# Meeting a Strand and a Helix: Binder Chemistry on an Lrp/AsnC Regulator

How does a small protein hold a surface that is greasy, charged and open-backboned all at once? Our target is an Lrp/AsnC family transcriptional regulator from Thermoprotei. Its strand from I143 to Y149 offers backbone groups for pairing, with greasy residues interspersed with charged E144 and K146. Beside it lie a helix carrying acidic D134, a small-residue stretch from G137 to G140, and a second greasy patch at L129, A130 and V133.

Target sequence: MCLVNSGLNMSRKVEYVDEVDKSILRLLLSNGRASYRKIAEELNLSESTIYLRIKKLSRLGILKGFTVNVDLSRLGFIIVAYILLKVSPKNYEESLKHIANHPGVVEAYEVSGEHQVLIKVVATDNKELAKIVDDLGSTGGLIEVKVLYVLRTLRTPYEVVEILSRPTA

The binder is a 63-residue minibinder. Its strand 3 pairs with the target strand, R27 on strand 2 reaches D134, and F63 at the chain's end covers the greasy patch.

Starting binder sequence: EEVKEPKVFLEPIGDYVILEVEKIKSRKKDGKRHPYKITLVVLVPKENVEEKQKEFLEIMKNF

Computed backbone of the complex, before any changes:
């Protein structure tokens, strides 16, 4: 009998993120190499509690994995630009795929407004940036390329630590 | 061979200027030309416009 899978039973099986979960996430955002022991010690909880909570956060898709932060400018990528792309409606989805799959594009978003796509590009110099733009235009799907150079970084990417202190549902 | 010069637009806003430098680039695919516009844009103090314009014109040569 599968009547239990009707919509009413779904809400009772939804797990939620509580303040302990958020505290674990804040510690991991500050130090992704924190051991379960250190997290448990910091929060005055058992290691088994931390293990189960991290397993829950991974199962829910909230904890996506671990990576490193890299200062690309110290590796020579001194040009950072956000580029607005006005994309022809002809072969629109093909154009989006070409843009999204280009190795020089580090972020790509379909956006509202006069331009359909916003990308972030990092490059070693203006010649490399121009080559990336040229490659994006090679398919004939672009109408306009508006380059917005990052002149000064006013705030580094936020690791969501402060957002985890805000009320959520 | 035709030399295409970028267009420069200046819009004053108080003590600042919106500087825009643009040109049209054409790509050939399957025997057809596909033009698109490349634009560099910045808001700068009035006193910096000449310097930034020269910088943007030099950058545009790479495109």
């Amino acid at each position: 009998m599968c009547l239990v899978n009707s919509g009413l039973n779904m809400s009772r099986k939804v797990e939620y993120v509580d303040e302990v979960d958020k505290s674990i996430l804040r510690l991991l955002l500050s130090n992704g190499r924190a051991s379960y022991r250190k997290i448990a010690e910091e929060l005055n909880l058992s290691e088994s509690t931390i293990y189960l909570r991290i397993k829950k956060l991974s199962r829910l898709g909230i904890l996506k994995g671990f990576t490193v932060n890299v200062d690309l400018s110290r590796l020579g990528f001194i040009i950072v630009a956000y580029i607005l792309l006005k994309v022809s409606p002809k072969n629109y989805e093909e154009s989006l795929k070409h843009i999204a799959n280009h190795p020089g594009v580090v972020e790509a978003y379909e956006v509202s407004g006069e331009h359909q796509v916003l990308i972030k590009v990092v490059a070693t110099d203006n010649k490399e940036l121009a080559k990336i733009v040229d490659d994006l235009g090679s398919t004939g799907g672009l109408i306009e390329v508006k380059v917005l150079y990052v002149l000064r970084t006013l705030r580094t990417p936020y690791e969501v630590v402060e957002i985890l202190s805000r009320p959520t549902a | 061979e035709e030399v295409k010069e970028p267009k420069v637009f200046l819009e004053p806003i108080g003590d600042y200027v919106i500087l825009e430098v643009e040109k049209i680039k054409s790509r050939k695919k399957d025997g057809k030309r596909h033009p698109y516009k490349i634009t560099l844009v910045v808001l700068v103090p009035k006193e910096n416009v000449e310097e930034k314009q020269k910088e943007f014109l030099e950058i545009m040569k790479n495109f």

Every structure here is a model, and every effect on binding is a computed interface score, not a laboratory result.

## 1. H34L/T39Y

Could strand 3 carry bulkier side chains? The candidate H34L/T39Y is predicted to destabilize the complex, so the parent sequence stays. In the parent, H34 lies against the target's G140, while T39 pairs through its backbone with V145 and V147 and rests its side chain on K146. The model does not place either new residue reliably, so the contacts cannot say why.

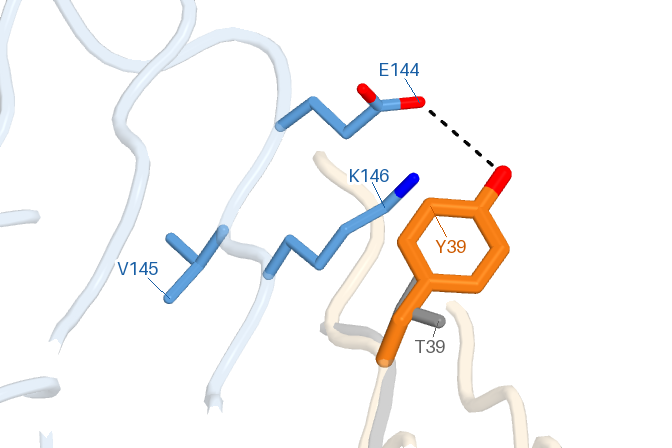
The T39Y substitution, old side chain gray and new one orange, with target residues E144, V145 and K146 in blue. The close-ups each come from a single predicted structure, whose polar contacts are dashed; the discussion ignores those that don't recur across predictions.

## 2. Y36V/F63L

What if two aromatic rings, Y36 on strand 3 and F63 in the end loop, become smaller aliphatic side chains? Y36V/F63L is computed to be unfavorable, and the parent is kept. Y36 covers G137, L142, I143 and V145 on the target; F63 covers L129, A130 and V133. The replacements have no trustworthy placement, but smaller side chains may simply fill these greasy surfaces less well.

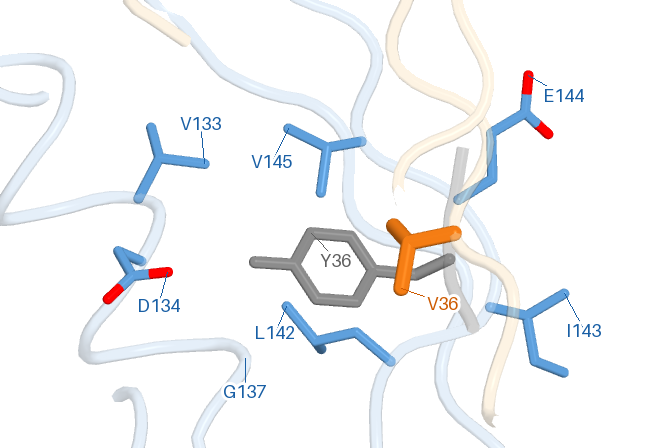
The Y36V substitution, with target residues including G137, L142, I143 and V145.

## 3. E1D/L43V/F56M

Now consider three places where the parent makes no lasting contact: E1 in the opening loop, L43 on strand 3 and F56 on helix 1. What does E1D/L43V/F56M do? It is predicted to stabilize the complex, and all three substitutions enter the new parent sequence. M56 now rests on the target's Y149, and V43 grazes L151. Nearby, L40 also reaches Y149, while V41 gains backbone pairing with V147 and contact with L148. Flexible, greasy M56 may suit the aromatic ring, though the three changes are not separated.

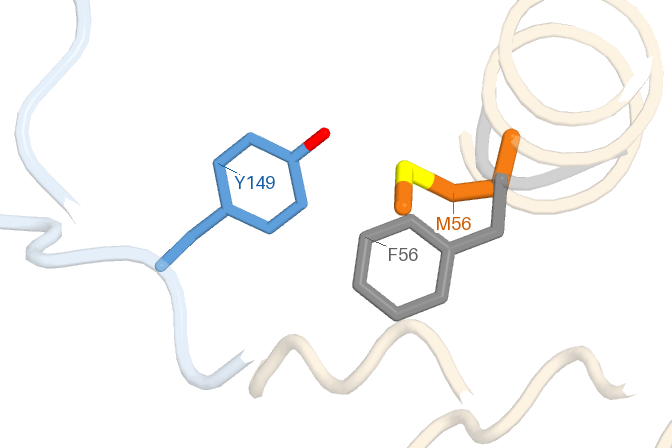
The F56M substitution beside target residue Y149.

## 4. K29E/I59R/F63Y

Can more polar chemistry serve at three contact positions: K29 on strand 2, I59 on helix 1 and F63 in the end loop? K29E/I59R/F63Y is computed to be unfavorable; the parent stands. K29 had hydrogen-bonded to the backbone of T139, whereas E29 only skims S138, T139 and G140. R59 keeps N126 and adds Y149. Y63 gains a hydrogen bond to Y149 but loses L129, and its polar hydroxyl may be a poor fit for that greasy patch.

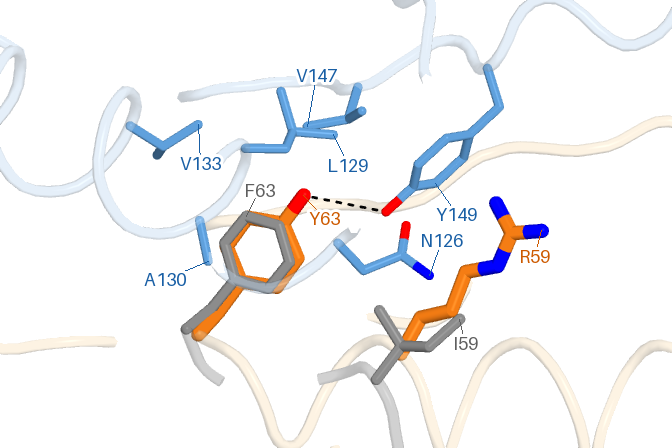
The F63Y and I59R substitutions, with target residues including N126, L129, A130, V133 and Y149.

## 5. R27Q/M56I/N62W

Does R27 on strand 2 need its charge, and can helix 1 take I56 and W62? The candidate R27Q/M56I/N62W is predicted to destabilize the complex, leaving the parent unchanged. R27 had a salt bridge to D134, a hydrogen bond to that residue's backbone, and contact with S138. Q27 keeps only a hydrogen bond to D134. I56 loses Y149, while W62 touches N126 as well as K127. The weaker hold on D134 may matter, but the blame cannot be divided.

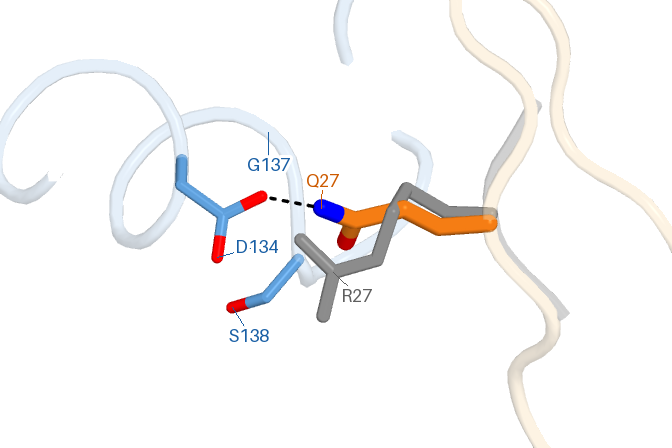
The R27Q substitution, with target residues D134, G137 and S138.

## 6. R27Y/K29Q

Suppose both basic residues on strand 2 become neutral: will an aromatic ring at 27 and an amide at 29 do? R27Y/K29Q is computed to be unfavorable, so neither is adopted. Y27 rests on S138 and G140 but abandons D134 entirely, and Q29 loses K29's contact with T139. An uncharged tyrosine cannot answer the acid of D134, which is a likely part of the cost.

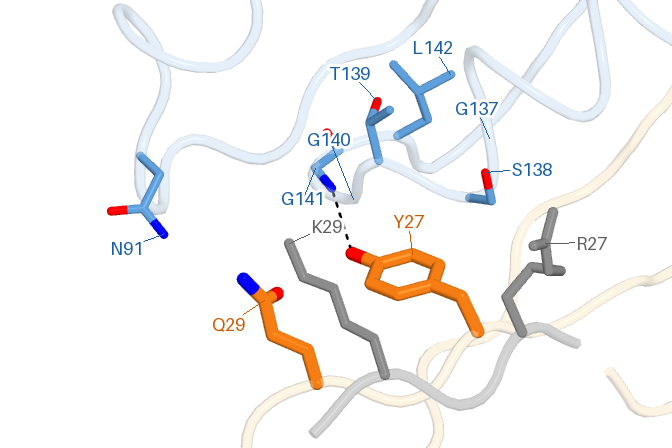
The R27Y and K29Q substitutions, with target residues including S138, T139 and G140.

## 7. V42Y/F63L

Would a large ring at V42, on strand 3, pair well with a smaller side chain at F63? V42Y/F63L is predicted to destabilize the complex strongly, and the parent remains. V42 had touched Y149, and F63 had covered L129, A130 and V133. Neither new side chain is placed dependably, so the contacts leave the size of the loss unexplained.

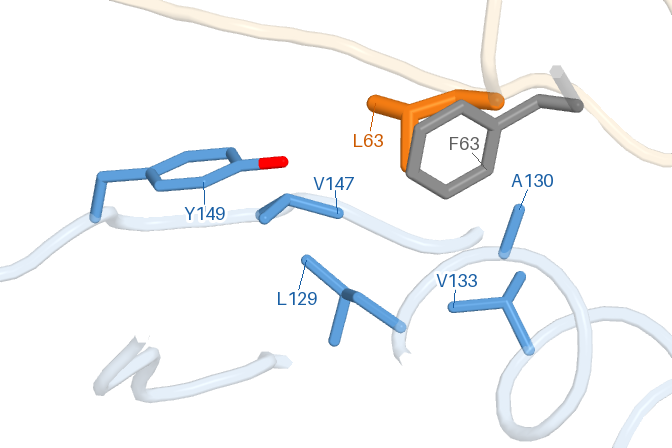
The F63L substitution, with target residues including L129, A130 and V133.

## 8. K37Y/N62G

K37 on strand 3 forms a salt bridge with the target's E144. What if it becomes tyrosine while N62 on helix 1 shrinks to glycine? K37Y/N62G is computed to be neutral, and the parent is retained. Y37 keeps the backbone pairing with I143 and V145 and still lies on E144, without the salt bridge. G62 gives up K127 and just brushes A130. The retained backbone pairing may soften the loss of charge.

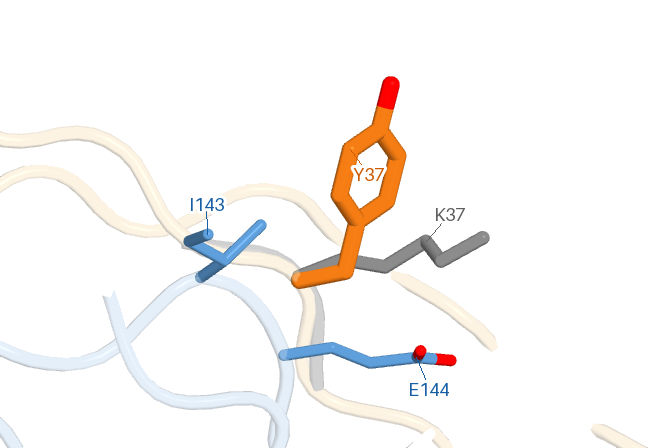
The K37Y substitution, with target residues I143 and E144.

## 9. V43L/L57K/N62E

What follows if position 43 returns to leucine while helix 1 takes on two charges, K57 and E62? V43L/L57K/N62E is predicted to stabilize the complex, and the trio joins the parent sequence. Yet the contacts hardly move: L43 grazes L151 as V43 did, K57 touches nothing on the target, and E62 stays against K127 as N62 did. They do not explain the gain.

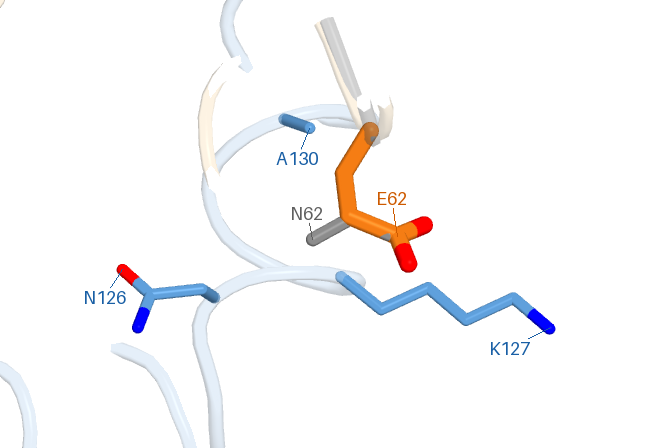
The N62E substitution, with target residues N126, K127 and A130.

## 10. K29H/I38F

Can histidine replace K29 on strand 2, with a larger ring at I38 on strand 3? K29H/I38F is computed to be strongly unfavorable, so the parent holds. H29 preserves both the contact with T139 and the hydrogen bond to its backbone. F38 lies on V133, V145 and V147, where I38 was only skimming the first two. Meanwhile, R27 loses its salt bridge to D134 and Y36 loses G137. The bulk of F38 may disturb these neighbors.

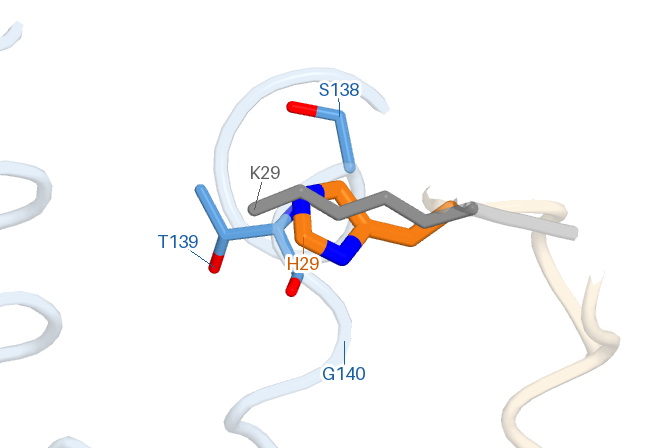
The K29H substitution, with target residues S138, T139 and G140.

## 11. K29I/E62L

And if two charged residues, K29 on strand 2 and E62 on helix 1, become greasy? K29I/E62L is predicted to stabilize the complex, and both substitutions are carried forward. I29 gives up the hydrogen bond to T139's backbone but still rests on that residue. L62 moves from K127 to N126. Isoleucine may suit the methyl group of T139, although the two effects remain entangled.

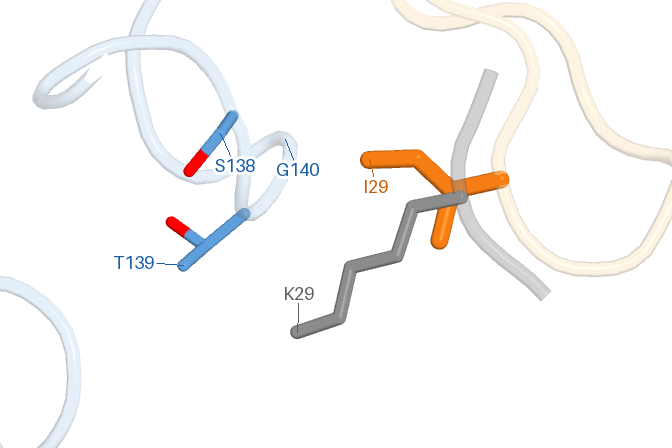
The K29I substitution, with target residues S138, T139 and G140.

## 12. T39A/L62F

How much does T39's side chain matter on strand 3, and is there room for a ring at 62 on helix 1? T39A/L62F is computed to be unfavorable; the parent does not change. A39 keeps the backbone pairing with V145 and V147 and the contact with K146. F62 holds N126 and adds K127. Nothing in these contacts accounts for the loss.

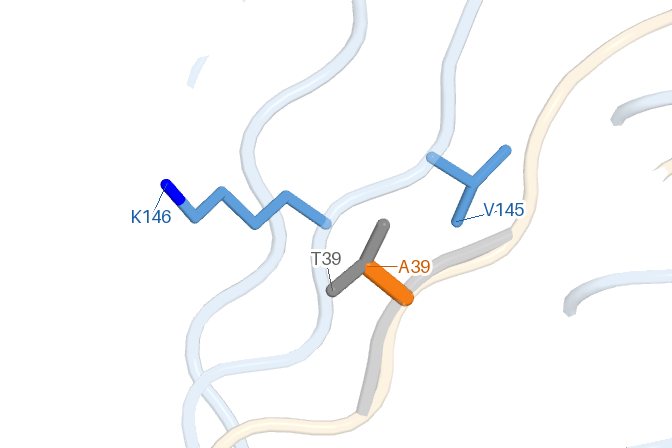
The T39A substitution, with target residues V145 and K146.

## 13. E20D/L40V/F63Q

What happens when E20 on strand 2 and L40 on strand 3 are shortened, and F63 turns polar? E20D/L40V/F63Q is predicted to destabilize the complex strongly, and none of it is kept. E20 had a salt bridge with K146, L40 sat on V147 and Y149, and F63 covered L129, A130 and V133. The new positions are uncertain, but polar Q63 may be a poor match for that greasy patch.

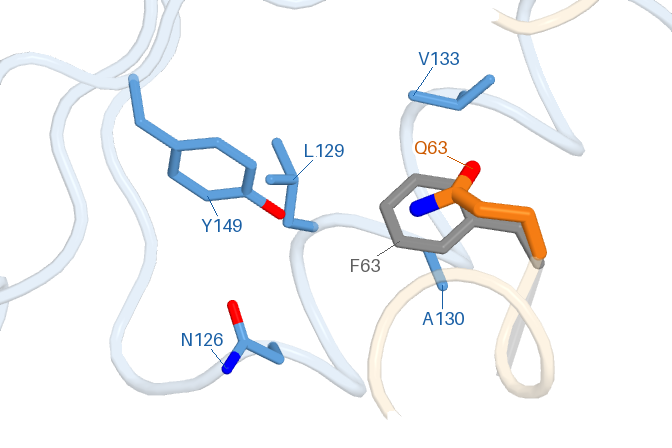
The F63Q substitution, with target residues including L129, A130 and V133.

## 14. L43E/L62I

Will strand 3 accept an acid at L43 while helix 1 takes a branched side chain at L62? L43E/L62I is computed to make almost no difference, and the parent is retained. E43 skims L151 just as L43 did. I62 leaves N126 for K127 and A130. Position 43 has only a marginal contact to lose, which may explain its tolerance.

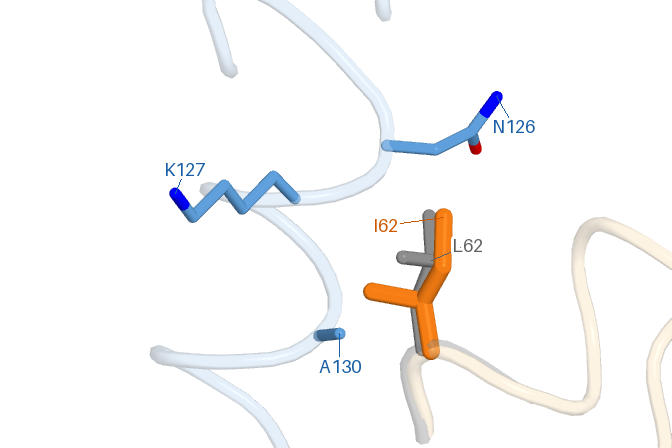
The L62I substitution, with target residues N126, K127 and A130.

## 15. R27K/I59L/L62V

If R27 keeps its charge as lysine, can I59 and L62 on helix 1 also be reshaped? R27K/I59L/L62V is predicted to destabilize the complex strongly, so the parent survives. K27 retains the salt bridge to D134 but not the hydrogen bond to its backbone. L59 reaches Y149 as well as N126, and V62 shifts to K127. Yet L40, V42 and M56 all lose Y149, and that lost greasy contact may weigh heavily.

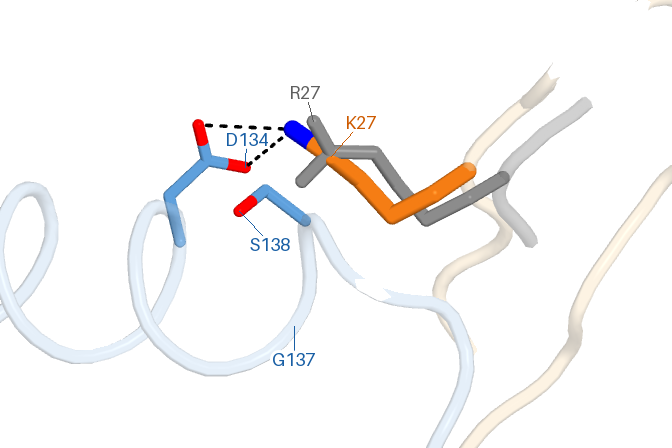
The R27K substitution, with target residues D134, G137 and S138.

## 16. E11K/V42T

What of a charge reversal at E11 on strand 1, away from the target, together with a more polar V42 on strand 3? E11K/V42T is computed to be favorable, and both changes pass into the parent sequence. K11, like E11, touches nothing on the target. T42 trades V42's contact with Y149 for a glancing one with L151, while neighboring L43 settles more firmly on L151. That firmer greasy contact may contribute.

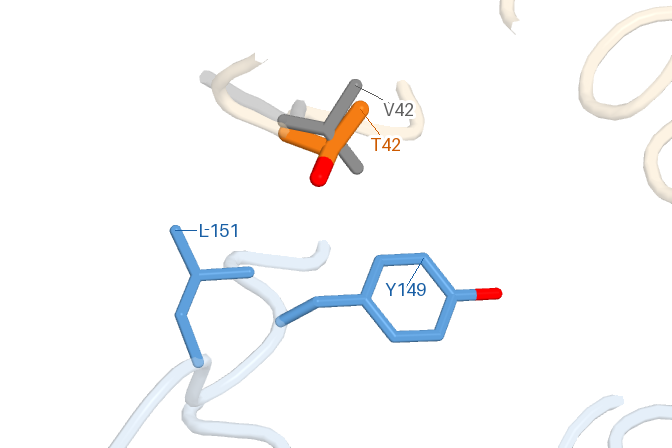
The V42T substitution, with target residues Y149 and L151.

## 17. K4Y/K46A/M56Q

Can M56 on helix 1 become polar, with K4 in a loop and K46 on the helix also replaced? K4Y/K46A/M56Q is predicted to destabilize the complex, and the parent is unchanged. Positions 4 and 46 touch no target residue before or after. Q56 merely grazes Y149, where M56 rested on it; a polar amide may suit that aromatic surface less well.

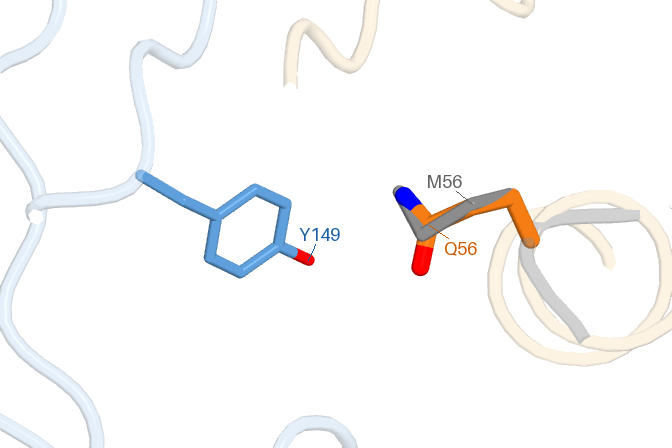
The M56Q substitution beside target residue Y149.

## 18. R27K/I29Q/T39F

What if strand 2 takes K27 and Q29 while strand 3 takes a ring at T39? R27K/I29Q/T39F is computed to be unfavorable, so all three are dropped. K27 keeps its salt bridge to D134 but again loses the backbone hydrogen bond. Q29 only skims S138, T139 and G140. F39 touches E144 and K146, while K37 loses both its contact and its salt bridge with E144. Bulky F39 may crowd K37.

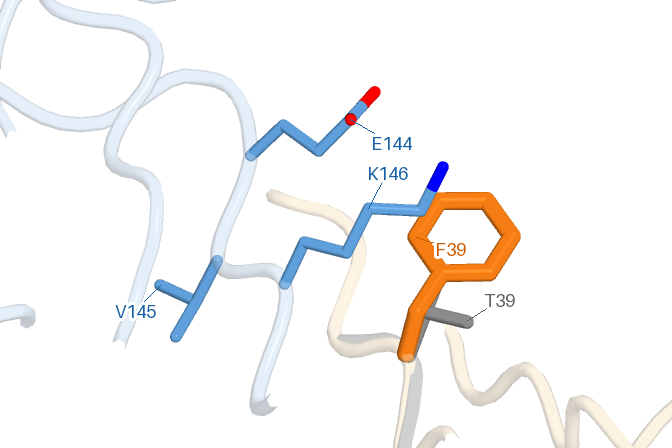
The T39F substitution, with target residues E144, V145 and K146.

## 19. L40S/L62D

Finally, can two leucines, L40 on strand 3 and L62 on helix 1, turn polar? L40S/L62D is predicted to destabilize the complex strongly, and the parent keeps both leucines. S40 only skims V147 and Y149, D62 moves from N126 to K127, and T39 loses K146. Small, polar S40 probably offers too little greasy surface.

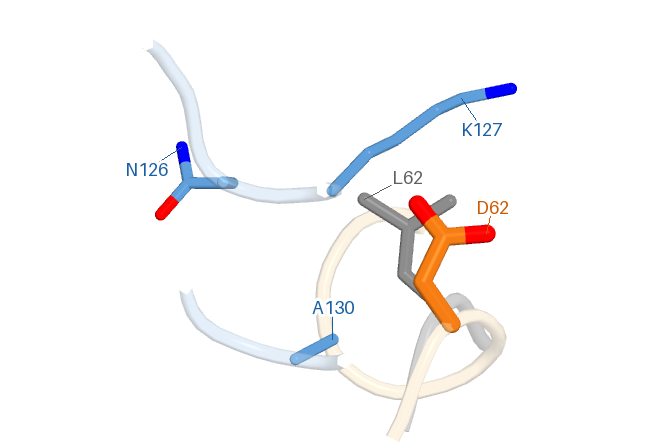
The L62D substitution, with target residues N126, K127 and A130.

The overall best is therefore the parent that emerged from E11K/V42T, computed to be far more favorable than the start.

Final binder sequence: DEVKEPKVFLKPIGDYVILEVEKIKSRKIDGKRHPYKITLVTLVPKENVEEKQKEMKEIMKLF

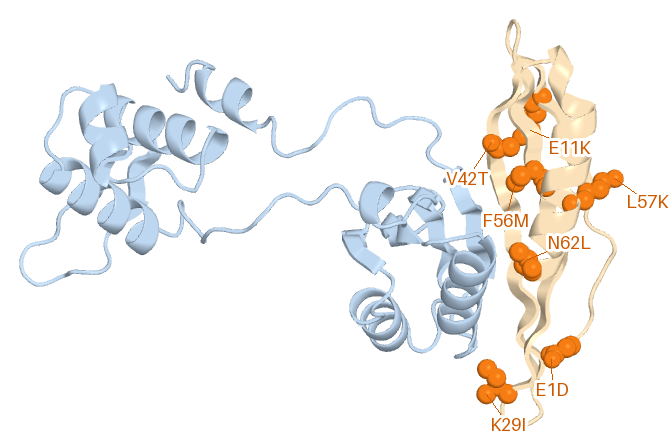
The whole final complex, target pale blue and binder pale orange, with side chains that differ from the start shown as orange spheres.

## What this target wants from a binder

The predictions favor a strand 3 that pairs along I143, V145 and V147. Within it, they favor threonine at 39, where alanine and larger aromatics all fare worse in combination, and leucine at 40, facing V147 and Y149. Position 37 looks more forgiving, and 43 tolerates several side chains.

On strand 2, arginine at 27 is the best-supported choice: glutamine, tyrosine and lysine all lose its hydrogen bond to D134's backbone, and all appear in weaker candidates. Isoleucine at 29 is favored against T139, though its benefit was never isolated.

On helix 1, methionine at 56 suits Y149 better than isoleucine or glutamine appears to. Leucine at 62 is favored more tentatively, because its alternatives always came with other changes. At the chain's end, phenylalanine at 63 is worth keeping over L129, A130 and V133.

What should a designer avoid? The predictions warn against giving up R27's hold on D134, putting small or polar side chains at 40, and adding bulk at 38 or 42, with the reminder that each warning comes from combined substitutions.